Side-chain substitutions in a minibinder against a CheY-like protein

The site on this CheY-like chemotaxis protein from Paraburkholderia posed a problem of mixed chemistry. Nonpolar side chains on a helix and nearby loops lay among acidic groups, so a binder had to cover a hydrophobic surface without stranding charges away from water. All structures were computed, and every verdict on binding came from a prediction about the interface, not from measurement.

Target sequence: MEPGTDIQGRRVLIVEDDFVVAQALCGLIEDAGAKVIGPIGWLDEALAYVRSNEDKFDSAVLDVNLHGEKSYAIADWLVERNVRFVFTTGYGADALDPAYASYPRCEKPFDPHVLFRAIASRAP

Starting binder sequence: SRRRRRLERLVEEAEEILRRMRSEADVERAQRKFAEVYQVLAEIRDEAAARRHGERLIAVARERGLAR

Modelled complex:
């Protein structure tokens, strides 16, 4: 039984520092019937947001690099709260720290199937 | 190729939308056009083209004050 790529009704936080990429993600996610929260482009703003608004979203798309800073603190917060997310990486294989290599990852340019599968709910 | 010509047209359309943005409806149209661009980029899987077109679009966005 697969789930899929169905993200209809999800509330997806987008953390992405590139305006064009962020708008593309918004379009992909909204076309699939989900709600976009953000986008938020800076590490400190995204950290402040998740800490104060944990009930506003149920999944996230998280850029690995935010203006030269790694987003791992946000990933740690999401893991601790059992919030499903996918890392996005830049063109050509940005390396993830091995400690984070087991989490879902989608390279730019995004394949919508890979992206949505990573954040969709699994059937029990 | 046909997919690359389609990509060029979509990117030109995205640039035009960015240059003319005035309202909330324009933002939604831009988001949908960018999603189309990314879908074609995913089909051709050419990283250099993706970087080149992304840089074109971000340059227009900066010109319009929509990006840092």
């Amino acid at each position: 039984m697969e789930p899929g790529t169905d993200i209809q009704g999800r509330r997806v936080l987008i953390v992405e520092d590139d305006f064009v990429v962020a708008q593309a993600l918004c379009g992909l996610i909204e076309d699939a019937g989900a709600k976009v929260i953000g986008p938020i482009g800076w590490l400190d703003e995204a950290l402040a947001y998740v800490r104060s608004n944990e009930d506003k979203f149920d999944s996230a798309v998280l850029d690995v690099n935010l203006h030269g800073e790694k987003s791992y603190a946000i990933a740690d917060w999401l893991v601790e709260r059992n919030v499903r997310f996918v890392f996005t990486t830049g063109y050509g294989a940005d390396a993830l720290d091995p400690a984070y290599a087991s989490y879902p990852r989608c390279e730019k340019p995004f394949d919508p199937h890979v992206l949505f599968r990573a954040i969709a709910s699994r059937a029990p | 190729s046909r997919r690359r010509r389609r990509l060029e047209r979509l990117v030109e359309e995205a640039e035009e939308i960015l240059r003319r943005m005035r309202s909330e409806a324009d933002v939604e149209r831009a988001q949908r056009k960018f999603a189309e661009v990314y879908q074609v980029l995913a089909e051709i899987r050419d990283e250099a083209a993706a970087r080149r077109h992304g840089e074109r679009l971000i340059a227009v966005a900066r010109e319009r004050g929509l990006a840092r």

The 68-residue binder initially met the target through its second and third helices and its tail. Each design was compared with the baseline, the best sequence up to that point. Substitutions always refer to the binder.

Design 1, G54K, left predicted binding essentially unchanged. Gly54, in helix 3, had made no steady contact, whereas lysine formed a salt bridge with target Asp18 and lay against Val20. The cost of desolvating and ordering a flexible, charged side chain may have offset these contacts. The starting sequence remained the baseline.

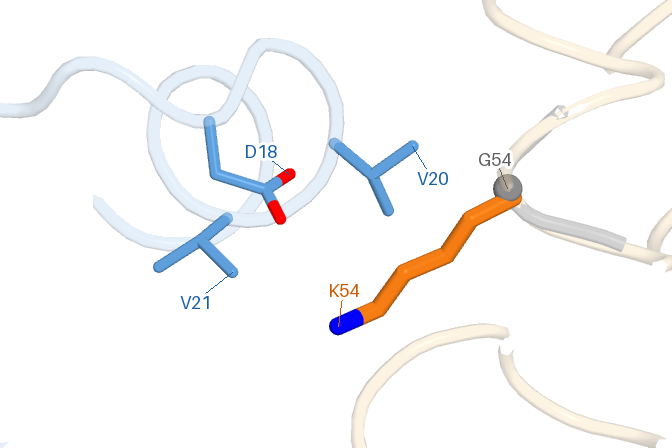
G54K near target Asp18, Val20 and Val21, with the old binder laid onto the new pose; old side chains are gray, new ones orange and target residues blue. Throughout, dashed lines are the polar contacts of just the one model drawn; the text follows the consensus of the predictions, so the two can differ.

Design 2, Y38H, gave a predicted loss. Tyr38, in helix 2, had touched target Ala24, Pro109 and Phe110 and hydrogen-bonded to Tyr91. With histidine, no reliable binding geometry emerged, suggesting that the smaller, more polar ring suited this nonpolar patch poorly.

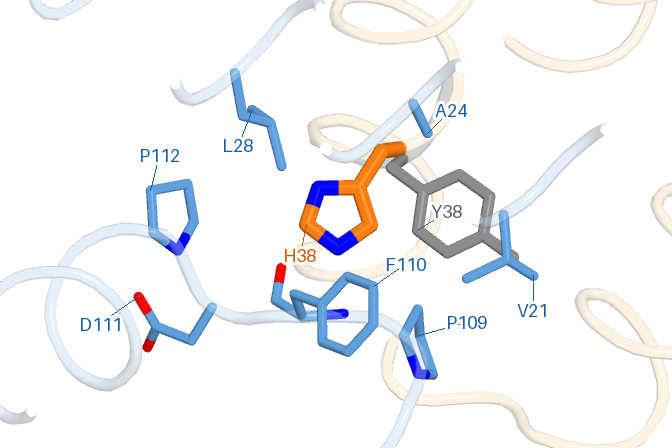
Y38H laid onto the earlier pose, near target Ala24, Pro109 and Phe110.

Design 3 combined Q31R with G54K and was predicted to improve binding. In helix 2, arginine kept the glutamine's hydrogen bond to target Gln23 and contact with Cys26, and added a salt bridge to Glu30. Lys54 again paired with Asp18, and the binder shifted, bringing its Leu18 and Phe34 against target Phe19. Since G54K alone had been neutral, Arg31 probably supplied the gain, by itself or in concert with Lys54. Both were carried forward.

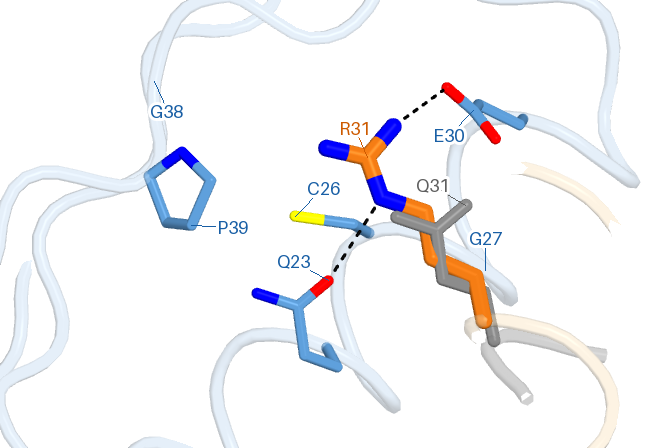
Q31R with target Gln23, Cys26 and Glu30.

Design 4, Q39L with L41M, brought a predicted gain and became the baseline. Neither helix 2 residue had held a steady contact in the preceding baseline. Leu39 now reached target Leu28 and Pro112, a nonpolar pair well suited to an aliphatic side chain, while Met41 only grazed Val20. The contacts pointed to the leucine, although the substitutions were not tested separately.

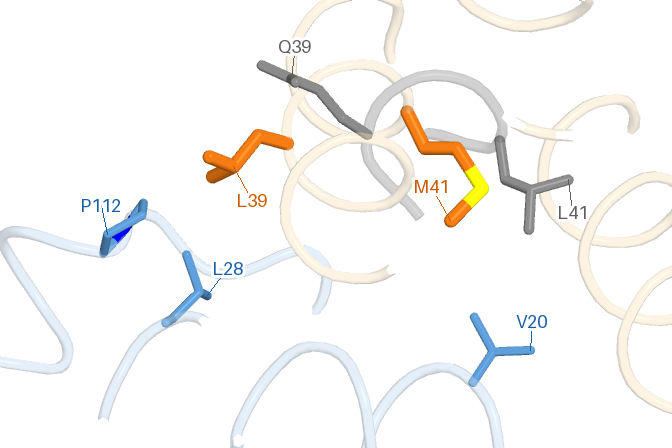
Q39L and L41M with target Val20, Leu28 and Pro112.

Design 5, L39V, was predicted to impair binding severely. Valine kept neither of the leucine's contacts with target Leu28 and Pro112. Being shorter and branched near the backbone, it probably could not span the gap, and it is also less favorable in a helix.

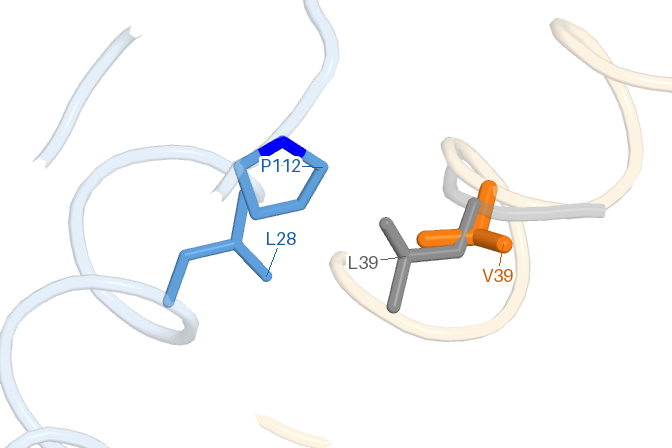
L39V with target Leu28 and Pro112.

In design 6, R31K and R32Q produced a large predicted loss. Lys31 preserved the salt bridge to target Glu30 but lacked the hydrogen bond to Gln23. Its helix 2 neighbor, which as arginine had only brushed Gly27, now hydrogen-bonded to Asp31. Arginine's broad guanidinium group may serve two partners better than a lysine amine can, but the charge removed at position 32 could also have mattered.

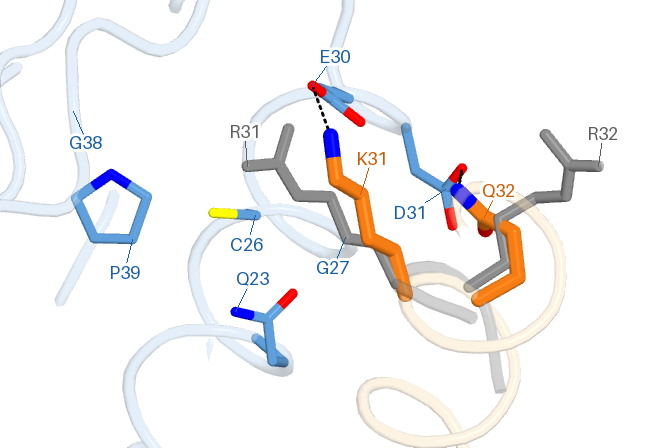
R31K and R32Q with target Gln23, Glu30 and Asp31.

Design 7 paired K54G with L57F, and the predicted loss was large. No dependable pose was obtained. Glycine removed the side chain that had engaged target Asp18 and Val20, while phenylalanine may have crowded the spot where binder Leu57 met Val20. Glycine had been tolerated in the starting sequence, so its return was not necessarily the cause.

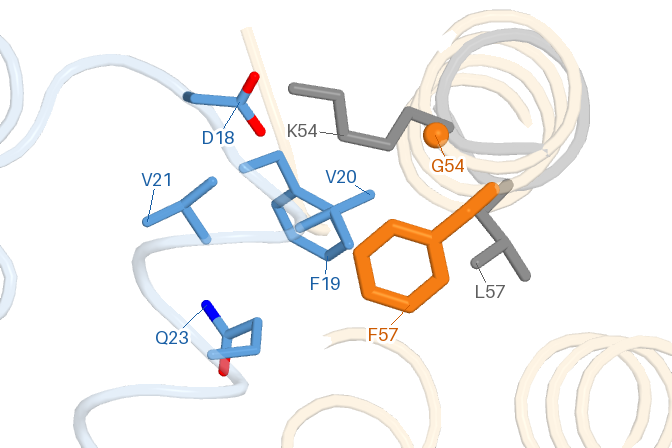
K54G and L57F laid onto the earlier pose, near target Asp18 and Val20.

A large predicted loss followed A35W and R68V in design 8. Ala35, in helix 2, had sat against target Gly27 and Leu28. Tryptophan instead touched Ala24, Leu28 and Pro112, apparently displacing binder Leu39 from that proline. At the tail, valine met target Phe19 but gave up the arginine's contact with Trp42 and salt bridge to Glu45. Either crowding or the missing ion pair could have been responsible.

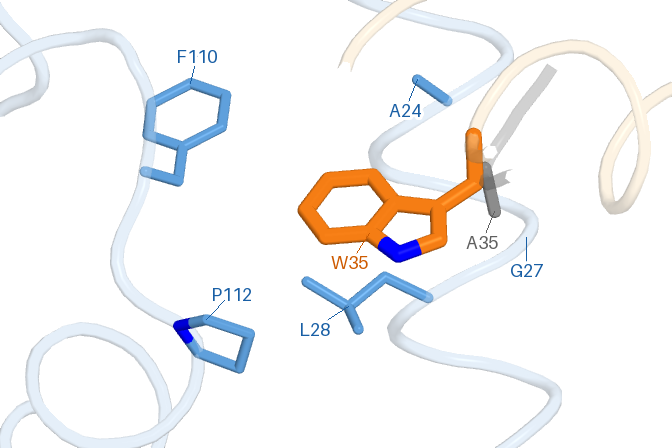
A35W with target Ala24, Gly27, Leu28 and Pro112.

Design 9, L18R with Y38I, was predicted to impair binding greatly and could not be placed with confidence. Leu18, in helix 1, had touched target Phe19, and Tyr38 had covered Val21, Ala24, Pro109 and Phe110. The design put a charge at one nonpolar contact and removed a broad ring from the other, and both changes were plausibly costly.

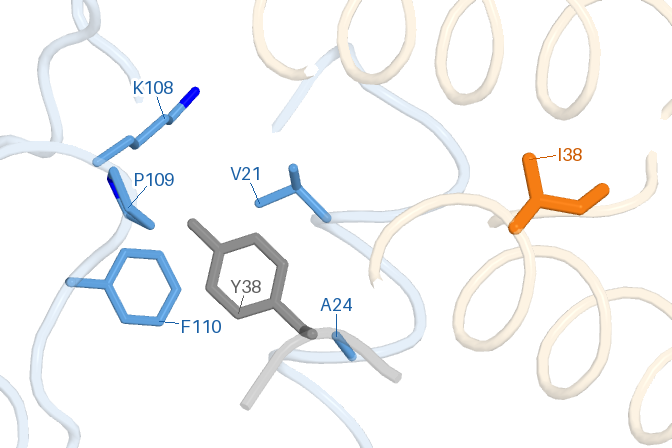
Y38I laid onto the earlier pose, near target Val21, Ala24, Pro109 and Phe110.

For design 10, R32H and L66Y resulted in a predicted loss. Histidine exchanged a marginal contact with target Gly27 for a hydrogen bond to Asp31, and the tail's Tyr66, like leucine, only skimmed Phe19. Binder Phe34 lost contact with target Ala24. The new hydrogen bond may have been poor compensation for a positive charge near an acidic surface.

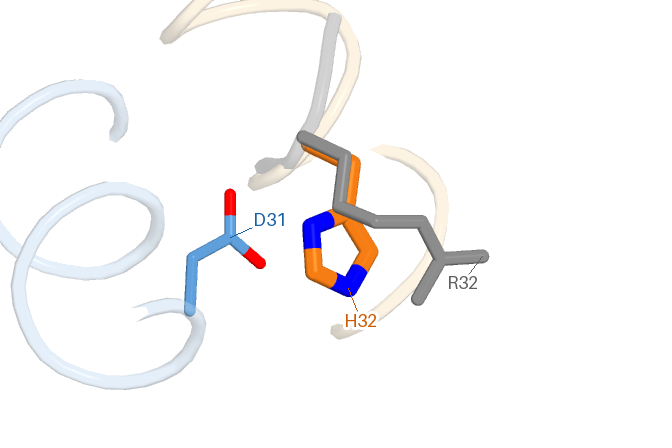
R32H with target Asp31.

Design 11 introduced A49I and E55R, which were predicted to improve binding and were both retained. Neither helix 3 position touched the target steadily before or after, so the contacts did not explain the gain. A more positive binder might suit this acidic target, but that remained conjecture.

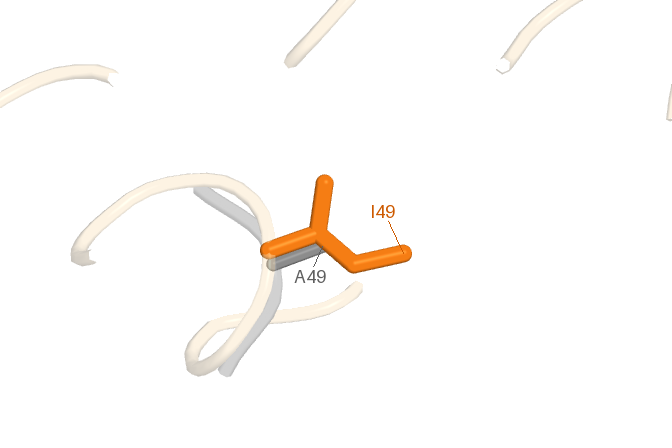
A49I, with no target residue close enough to be drawn.

Design 12, R32F with A67V, showed a predicted loss. Phenylalanine touched target Asp31 as arginine had, and valine kept the tail's contact with Phe19. With the partners unchanged, one possible cause was that a nonpolar ring offered the carboxylate no countercharge.

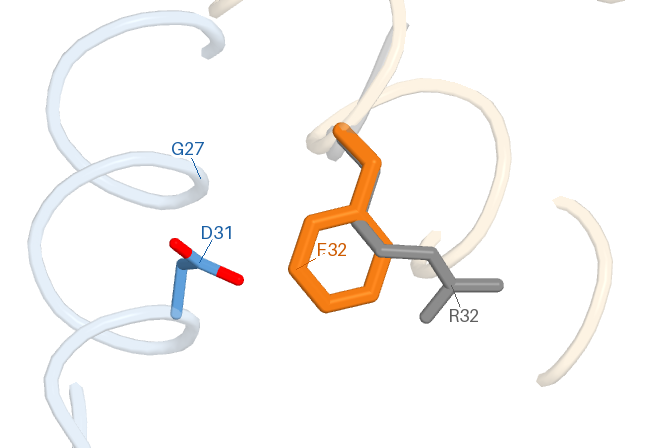
R32F with target Gly27 and Asp31.

Design 13, A35L, made no appreciable difference to predicted binding and was not kept. Leucine touched target Ala24 and Leu28 in place of Gly27 and Leu28, and binder Arg68 gained a salt bridge to Asp44. However, binder Leu39 lost Leu28 and Pro112, and Phe34 lost Ala24. The added bulk appeared to trade contacts with its neighbors.

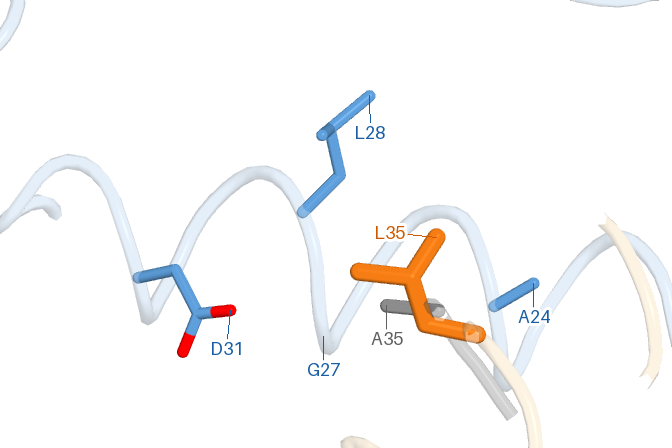
A35L with target Ala24, Gly27 and Leu28.

With A14L, design 14 achieved a predicted gain and became the baseline. This helix 1 position had no steady target contact as either residue, but binder Tyr38 acquired a hydrogen bond to the backbone of target Phe110. Leucine may have filled space between the binder's helices and so adjusted how helix 2 was presented.

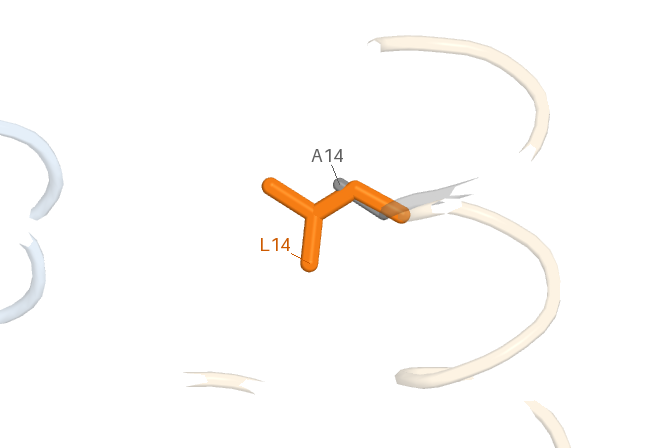
A14L, with no target residue close enough to be drawn.

Design 15, L39F with A42L, was predicted to impair binding. Phe39 touched target Leu28 rather than Pro112, Leu42 kept the alanine's contact with Pro109, and binder Ala35 lost Gly27. Together, the larger side chains may have held helix 2 away from the surface.

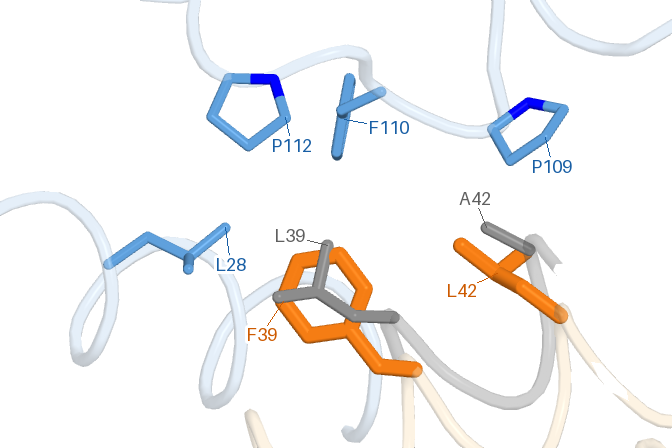
L39F and A42L with target Leu28, Pro109 and Pro112.

R32Y and A50Y, in design 16, led to a predicted loss. Tyr32 rested against target Asp31 without the arginine's charge. In helix 3, Tyr50 hydrogen-bonded to Asp18, whereas alanine had made only glancing contact with Tyr91. That bond seemingly did not offset the disappearance of the Tyr38 hydrogen bond to target Phe110 and the Arg68 salt bridge to Glu45.

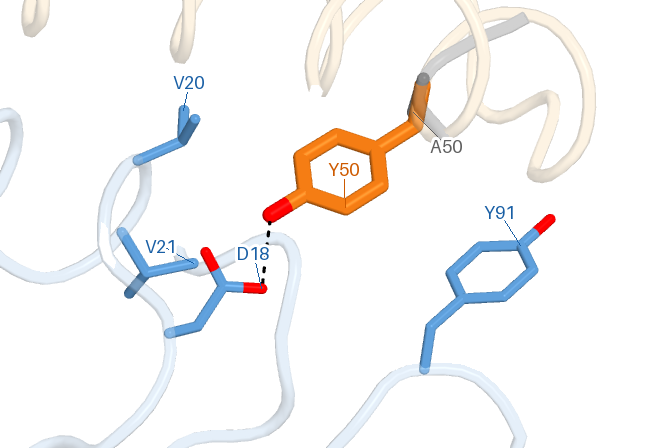
A50Y with target Asp18, Val20 and Tyr91.

Design 17, E47I with L57E, incurred a large predicted loss and yielded no trustworthy pose. In helix 3, Glu47 had lain against target Tyr91 and Leu57 against Val20. A carboxylate beside that valine, near acidic Asp18, was a plausible liability, although the isoleucine could not be excluded.

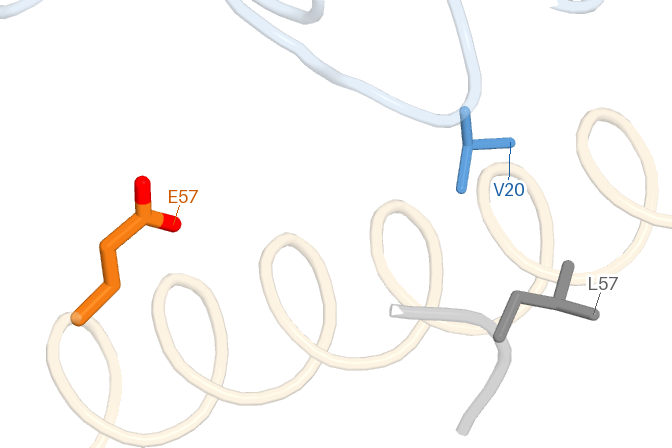
L57E laid onto the earlier pose, near target Val20.

In design 18, F34L and E47N were predicted to impair binding sharply, leaving the binder's placement uncertain. Phe34, in helix 2, had spanned target Phe19, Val20, Gln23 and Ala24, an area that leucine probably could not cover. Replacing Glu47 may also have disturbed the contact with Tyr91.

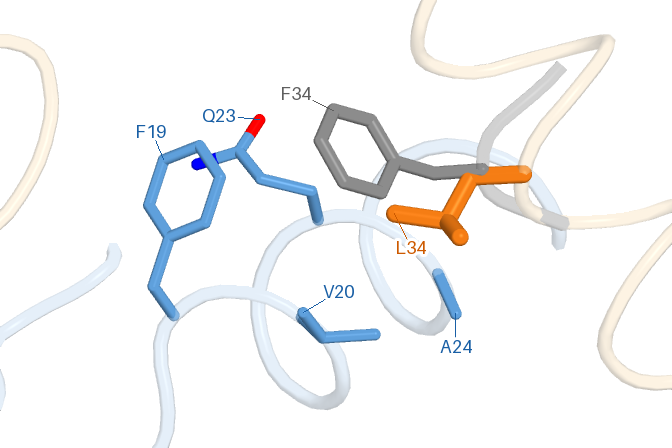
F34L with target Phe19, Val20, Gln23 and Ala24.

Design 19, R31I with A61S, returned a predicted loss. Isoleucine touched target Cys26, Gly27 and Glu30 but could form neither the arginine's hydrogen bond nor its salt bridge, although binder Arg32 now paired with Asp31. Ser61, in helix 3, stayed against target Phe19, while binder Ile58 lost that contact. Poorer chemical matching at either site could have contributed.

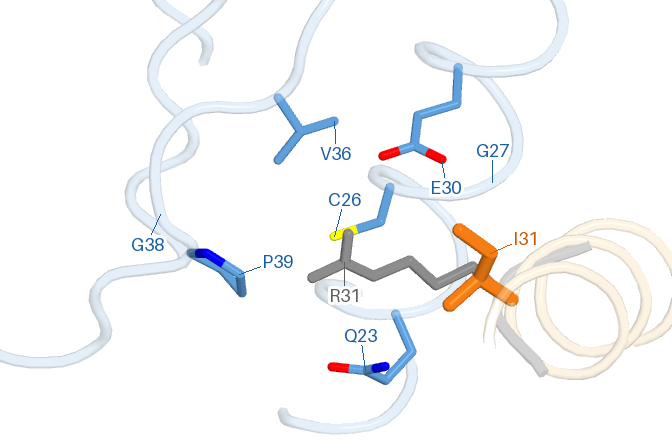
R31I with target Gln23, Cys26, Gly27 and Glu30.

The best sequence overall was design 14, which carried A14L, Q31R, Q39L, L41M, A49I, G54K and E55R. It showed a large predicted gain over the start, with a confidently modelled interface.

Final binder sequence: SRRRRRLERLVEELEEILRRMRSEADVERARRKFAEVYLVMAEIRDEAIARRHKRRLIAVARERGLAR

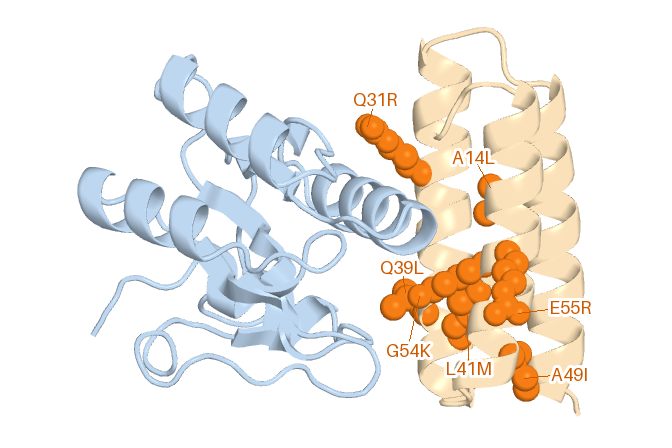
The final complex, with the target pale blue, the binder pale orange and side chains differing from the start shown as orange spheres.

The predictions favored a nonpolar center flanked by positive charges. Binder Phe34 covered the target helix from Phe19 to Ala24, Tyr38 bridged that helix to Pro109 and Phe110, and Leu39 reached Pro112. Alanine sufficed at positions 35 and 42, and Leu57, Ile58, Ala61 and Ala67 lined target Val20 and Phe19. At the edges, binder Arg31 engaged Gln23 and Glu30, Arg68 met Trp42 and Glu45, and Lys54 paired with Asp18, though it brought no predicted gain alone. Leucine at position 14 helped without touching the target.

The clearest substitutions to avoid were histidine at position 38 and valine at 39. Paired substitutions, which gave weaker evidence, also argued against shrinking Phe34, placing tryptophan at 35, putting a large ring or an acid at 57, and replacing Arg31, Arg32 or Glu47.